Side-chain substitutions in a minibinder against DprA

Target, the DNA-protecting protein DprA from Lachnospiraceae (possibly a single domain of it): MLPINDARYPERARSCRDNPILLYYKGKLQTFNKSVGIVGARRCTQKTKQLVASLAEEYAKNRITVVSGMAKGVDSYAHTACLRAGGYTIAVLGNGLDICYPSEHAKLKECIEKEGLLISQYPPGTRPTRYTFPERNRIISAWSDELIVVAAGKGSGAHITAKYSNYYGRKVTQFQECSSSVSASHNES

Starting binder, 65 residues: GLEEAVEELVKALKDRDDDDFAEEVQRLYDNGEYEYLKWALYEIIQEYPDDKEIMEKIEKVLEYL

A model of the two together, with the target as the first chain:
Amino acid sequence: MLPINDARYPERARSCRDNPILLYYKGKLQTFNKSVGIVGARRCTQKTKQLVASLAEEYAKNRITVVSGMAKGVDSYAHTACLRAGGYTIAVLGNGLDICYPSEHAKLKECIEKEGLLISQYPPGTRPTRYTFPERNRIISAWSDELIVVAAGKGSGAHITAKYSNYYGRKVTQFQECSSSVSASHNES
Amino acid sequence: GLEEAVEELVKALKDRDDDDFAEEVQRLYDNGEYEYLKWALYEIIQEYPDDKEIMEKIEKVLEYL
């Protein structure tokens, strides 16, 4: 367990309103200087997947911790790219750390446990509820110096994370999918 | 019953071009993975908090689970 008074509990999160006094963890618990949250769509184009991978790889190479929720899509692309580049990544779960959700991410969860960190506000045995996923997003925001939102649809859970990041005074950058490759090039200023 | 409630939710998700959740809900139901189905519905709630039709159809499925 990781209490809020531990030196490895990041100061950026400690000062955030309503952040947990105690966290459960598995993996490599260490201090880090800078972090970025990367969240977004559960499914996106191959181009968007490549963008996420490139961003996460670049952050890993610059020793910037990648924080996400281990959900399908953008979350998993960010974690995987960070790990492949030898970086440190933190997955924040909306359930007890003994439960794997989604079930497809058993291998990803194992890799993060070995080379990164799994954290949860919830004790072992805690199953997902209608409240645990949105509550978990607060921690992604609090543990991140800035947030990147990729291909989030209207009403996406990534908006909840962005709302908390704005509330905590963190920079939020959004990348949206274009239906045409041409439109992305023309409007860059 | 449960089957009809799932069919209605899947249709509503497809009407919103959310084939990813629609396919996942259908697969979990077809495979009898009802605990994972419940957890997937909790995730969908986070993605559609202001959509009354989706929320109503999710609650109907949850009543059978």

The site on DprA consists mostly of loops. The basic residues R42, R43 and K72 lie beside a stretch running from I99 to E104. Another loop, R127 to R130, leads into a helix bearing F133 and P134, and G155 to I160 complete the site. The binder faces this surface mainly with its second and third helices.

All structures and binding effects described here are predicted by computation, not measured in a laboratory. Each variant is compared with the parent sequence, meaning the best design up to that point. Substitutions are always in the binder.

E24W has essentially no predicted effect. On the second helix, E24 forms salt bridges with the target's R42 and K72 but also sits near the like-charged E104. Tryptophan instead rests against K72 and hydrogen-bonds to E104, while the binder's D18 picks up the target's R43. Gains and losses appear to cancel, and the parent sequence keeps E24.

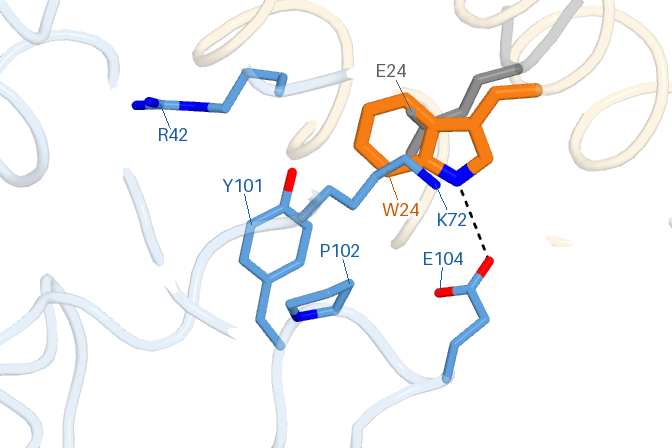
E24W beside the target's R42, K72, Y101 and E104, with the old side chain gray, the new one orange and target residues blue. These views use one predicted model apiece and draw its polar contacts as dashes; some don't hold up in repeat predictions, and the text doesn't count them.

For W39F, the predicted effect is positive. W39, on the third helix, lies against the target's I99, Y101, R127 and P128. Phenylalanine lets go of I99 and keeps the rest. A smaller ring may settle more easily between these two loops, though the contacts alone do not show why. W39F enters the parent sequence.

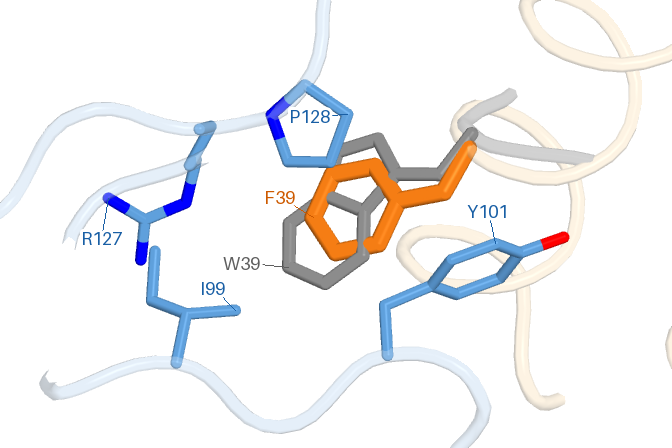
W39F with the target's I99, Y101, R127 and P128.

E47N has a positive predicted effect. Near the end of the third helix, E47 hydrogen-bonds to the target's S156 and the backbone of G157. Asparagine bonds to the backbone of both G155 and G157 and lies against G155 and S156, and the binder's Y48 now reaches G155 too. A short amide that both donates and accepts hydrogen bonds plausibly suits the exposed backbone of this glycine-rich segment. E47N is carried forward.

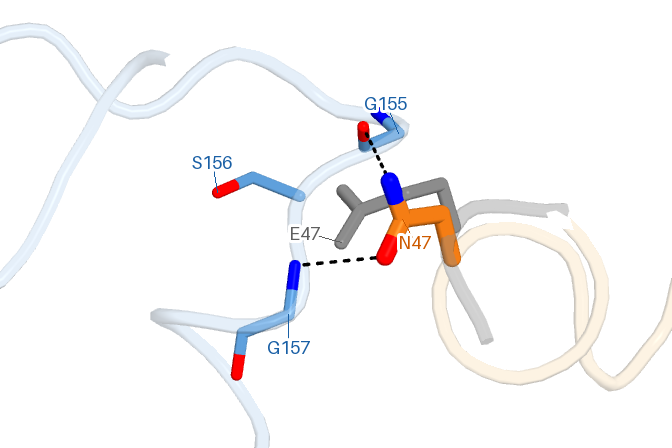
E47N with the target's G155, S156 and G157.

Together, K38E and E59W have a strongly negative predicted effect, leaving no reliable binding pose. In the parent sequence, K38 sits near the like-charged R127 of the target, and E59, on the fourth helix, forms a salt bridge with R130. Glutamate at 38 might be expected to relieve repulsion, while tryptophan at 59 cannot keep the bridge. Their separate effects are unknown, and both are dropped.

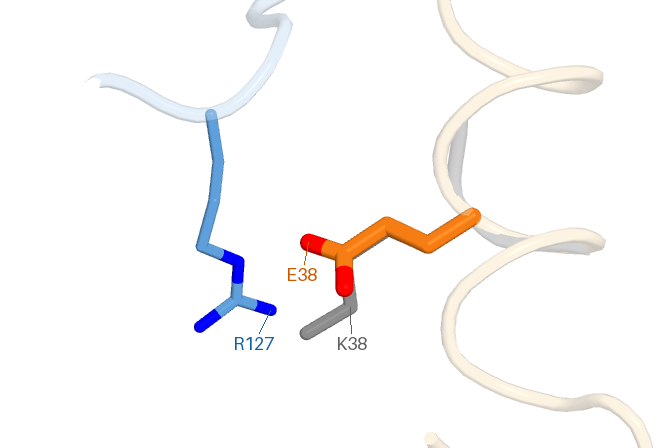
K38E near the target's R127, with the variant laid onto the parent's pose.

Q46S leaves predicted binding about the same. Q46, on the third helix, touches the target's F133, P134, G157 and I160 and hydrogen-bonds to N137. Serine reaches only P134, and the binder's Y42 loses touch with F133. These lost contacts seem to contribute little on balance. The parent sequence is unchanged.

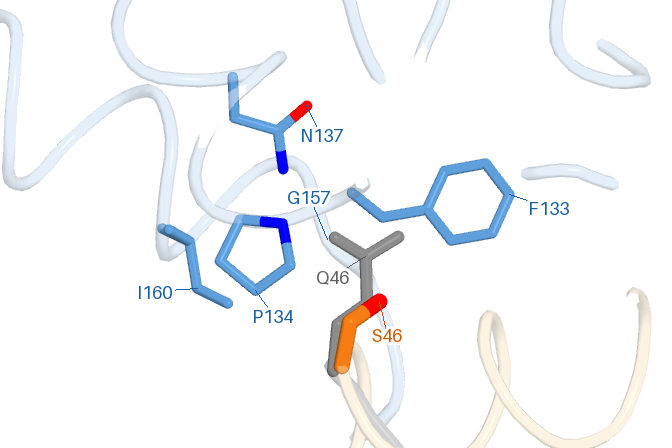
Q46S with the target's F133, P134, N137, G157 and I160.

The predicted effect of E33H with Y42T is strongly negative. E33, in a loop, only grazes the target's S103, and histidine there makes no lasting contact. The binder's Y42 spans the target's P128, T129, R130 and F133, whereas threonine reaches only P128 and T129. The salt bridge from E59 to R130 also disappears. Weaker engagement of R130 is a possible cause, but the pair does not separate the substitutions. Neither is kept.

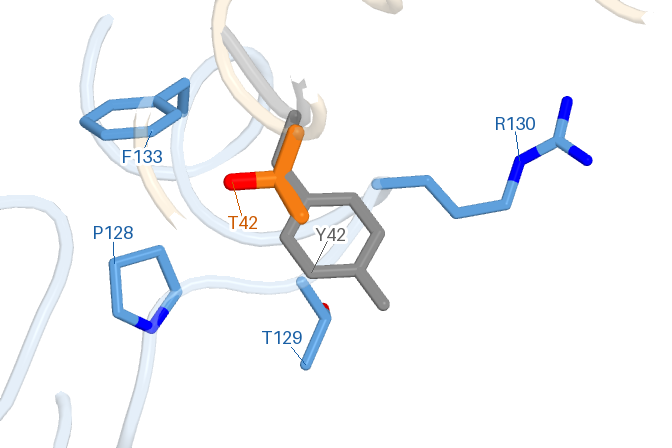
Y42T with the target's P128, T129, R130 and F133.

Combining A40Q and N47S gives a strongly negative predicted effect. A40 makes only glancing contact with the target's Y101, and glutamine merely brushes Y101 and R42. Serine at 47 holds G155 but loses S156 and the hydrogen bond to G157. Crowding at 40 or shorter reach at 47 could be responsible, and both are discarded.

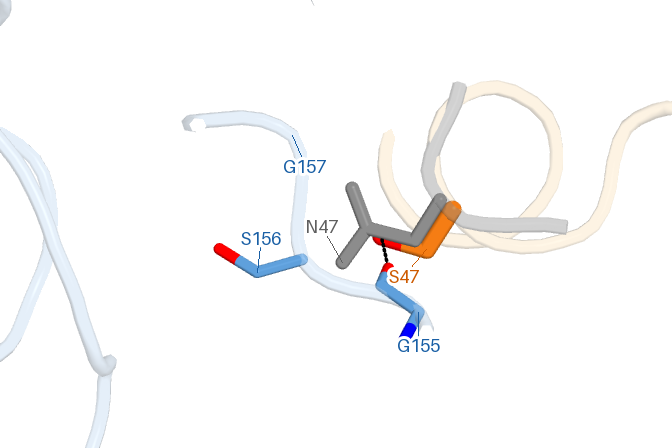
N47S with the target's G155, S156 and G157.

K38F with F39Y is strongly negative in the prediction. Phenylalanine at 38 replaces a like-charge approach with packing against the target's R127, and tyrosine at 39 adds I99 to the existing contacts. Elsewhere, however, the binder's R27 loses its salt bridge with E104, and Y36 loses its hold on C100 and Y101. The extra bulk may shift the binder away from that loop. The parent sequence retains K38 and F39.

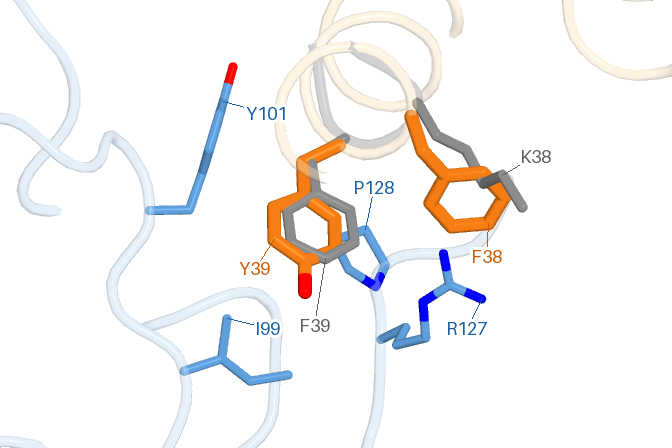
F39Y and K38F with the target's I99, Y101, R127 and P128.

For Y42H, the predicted effect is strongly negative. Histidine stays against the target's T129 and hydrogen-bonds to the backbone of R130, but gives up tyrosine's packing with P128, R130 and F133. Q46 loses much of its contact as well. Threonine also lacked the packing with R130, which suggests that a broad aromatic face against this arginine matters more than an added hydrogen bond. Y42 stays.

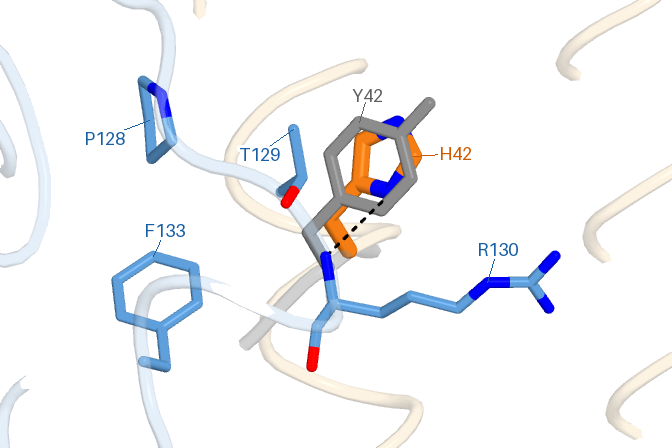
Y42H with the target's P128, T129, R130 and F133.

A negative predicted effect follows from Y36H. Early in the third helix, Y36 lies against the target's Y101 and S103 and hydrogen-bonds to the backbone of C100. Histidine preserves the packing but not the bond, probably because it cannot reach as far as the tyrosine hydroxyl. The substitution is not adopted.

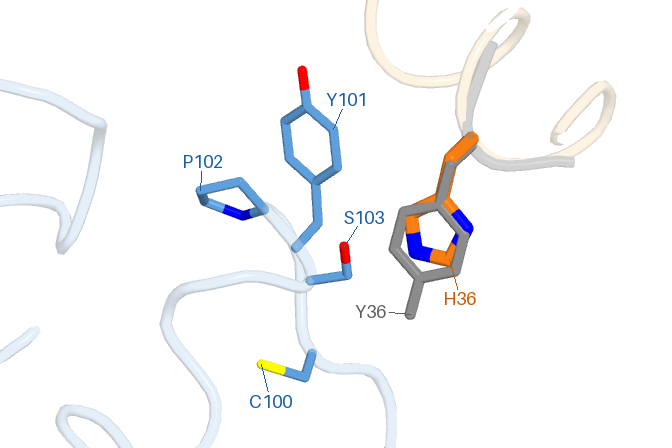
Y36H with the target's C100, Y101, P102 and S103.

E43I has a strongly negative predicted effect, and no dependable pose emerges. From the middle of the third helix, the binder's E43 forms a salt bridge with the target's R42, hydrogen-bonds to Y101 and lies against Y101 and F133. Isoleucine could offer packing but neither polar interaction, so the carboxylate appears to be an anchor. E43 remains.

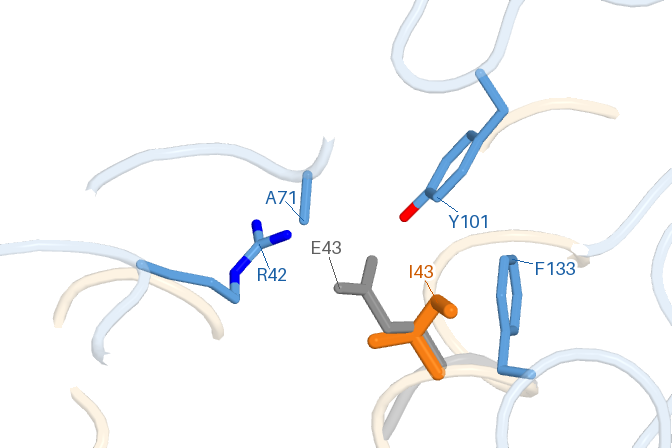
E43I with the target's R42, A71, Y101 and F133, the variant laid onto the parent's pose.

With F21H, the predicted effect is strongly negative. F21, on the second helix, rests against the target's R42. Histidine keeps this contact and adds a hydrogen bond, but the binder's D20 loses its salt bridge with K72, and Y42 and Y48 lose contact with F133 and G155. The nonpolar ring may help to seat the helices, although the local contacts do not explain the drop. F21 is retained.

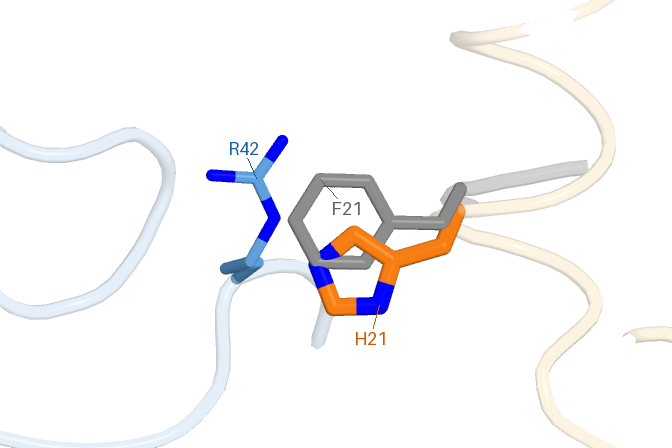
F21H with the target's R42.

E59D is neutral in its predicted effect. Aspartate forms the same salt bridge with the target's R130 as glutamate, suggesting that either length of acidic side chain serves here. The parent sequence keeps E59.

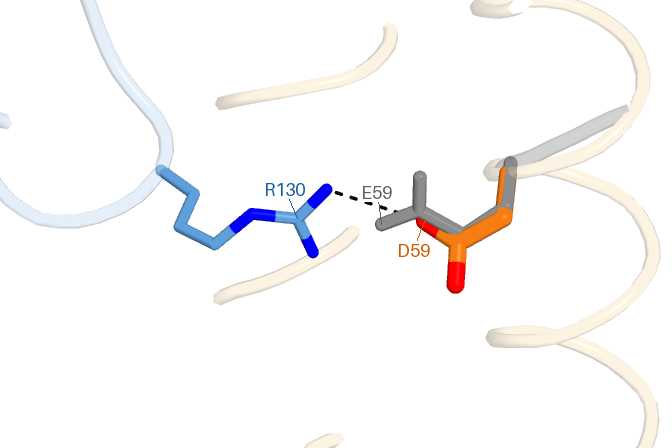
E59D with the target's R130.

F39G and E43R together produce a strongly negative predicted effect, with no credible pose. Glycine removes the ring that meets the target's Y101, R127 and P128, while arginine puts a positive charge where glutamate paired with the target's R42. Either could be damaging, and neither is carried forward.

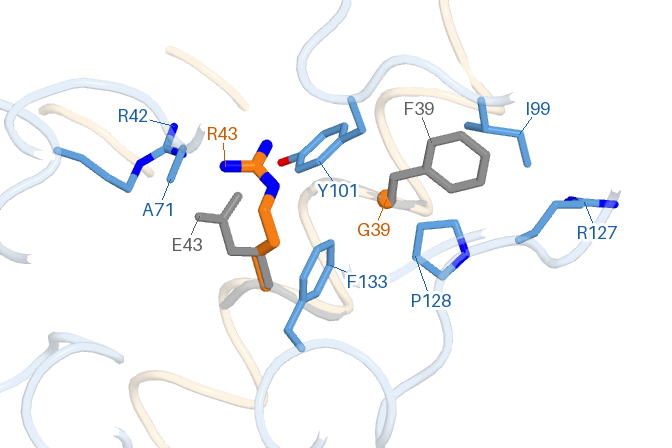
E43R and F39G with the target's R42, Y101, R127, P128 and F133, the variant laid onto the parent's pose.

For L9V with Q46S, the predicted effect is positive. Position 9, on the first helix, has no persistent target contact as either leucine or valine. Serine at 46 again touches only P134, and the binder's Y42 loses contact with P128 and F133. The contacts do not account for the gain. Since Q46S alone was neutral, L9V probably contributes, perhaps through the binder's internal packing and perhaps only alongside S46. Both enter the parent sequence.

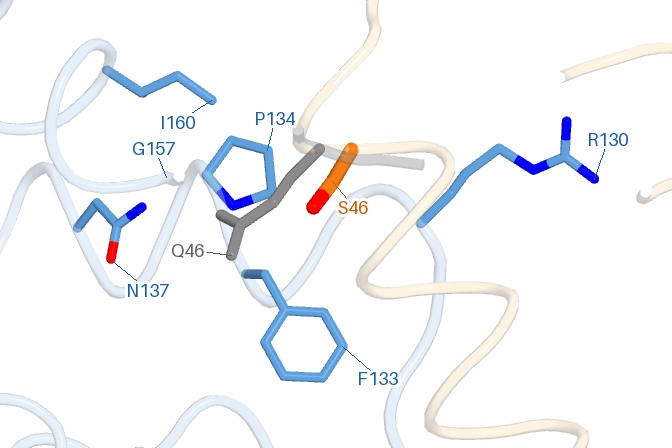
Q46S with the target's R130, F133, P134, N137, G157 and I160.

The pair E24V and E35D has a strongly negative predicted effect and yields no trustworthy pose. Valine removes the salt bridge from E24 to the target's R42, and aspartate shortens the third-helix side chain that pairs with R127. Tryptophan was tolerated at 24, so loss of that charge alone is an unlikely explanation. The responsibility cannot be assigned to either substitution, and both are dropped.

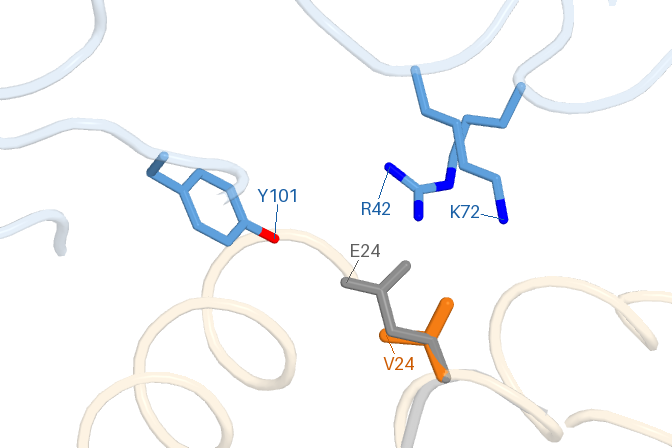
E24V with the target's R42, K72 and Y101, the variant laid onto the parent's pose.

The best design carries L9V, W39F, Q46S and E47N. Its predicted binding is far better than that of the starting design, and its interface is modelled with confidence.

Final sequence: GLEEAVEEVVKALKDRDDDDFAEEVQRLYDNGEYEYLKFALYEIISNYPDDKEIMEKIEKVLEYL

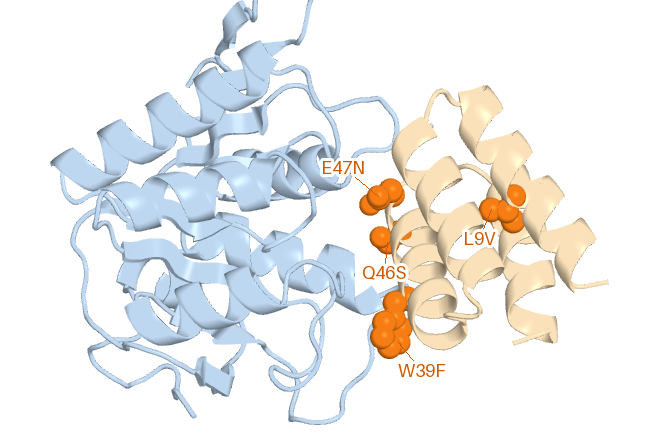
The final complex, with the target pale blue, the binder pale orange and the side chains that differ from the start as orange spheres.

Against DprA, the predictions favor a binder that meets the target's arginines with acidic side chains and its loops with well-fitted aromatic rings. The binder's E43 is central, pairing with the target's R42 and Y101. Around it, D20, E23 and E24 face the target's R42, R43 and K72, E35 meets R127, and either glutamate or aspartate at 59 meets R130. The favored rings are F21 against the target's R42, Y36 reaching the C100 backbone, F39 between Y101 and P128, and Y42 along T129 and R130. Asparagine at 47 suits the backbone around the target's G155. Position 24 also accepts tryptophan, and position 46 can be as small as serine, which does best alongside valine at 9.

The predictions argue against histidine at binder positions 21, 36 and 42, and against trading the carboxylate at 43 for a hydrophobic side chain. They also caution against adding bulk or hydrogen bonds for their own sake, since several variants gain a local contact while losing their hold elsewhere.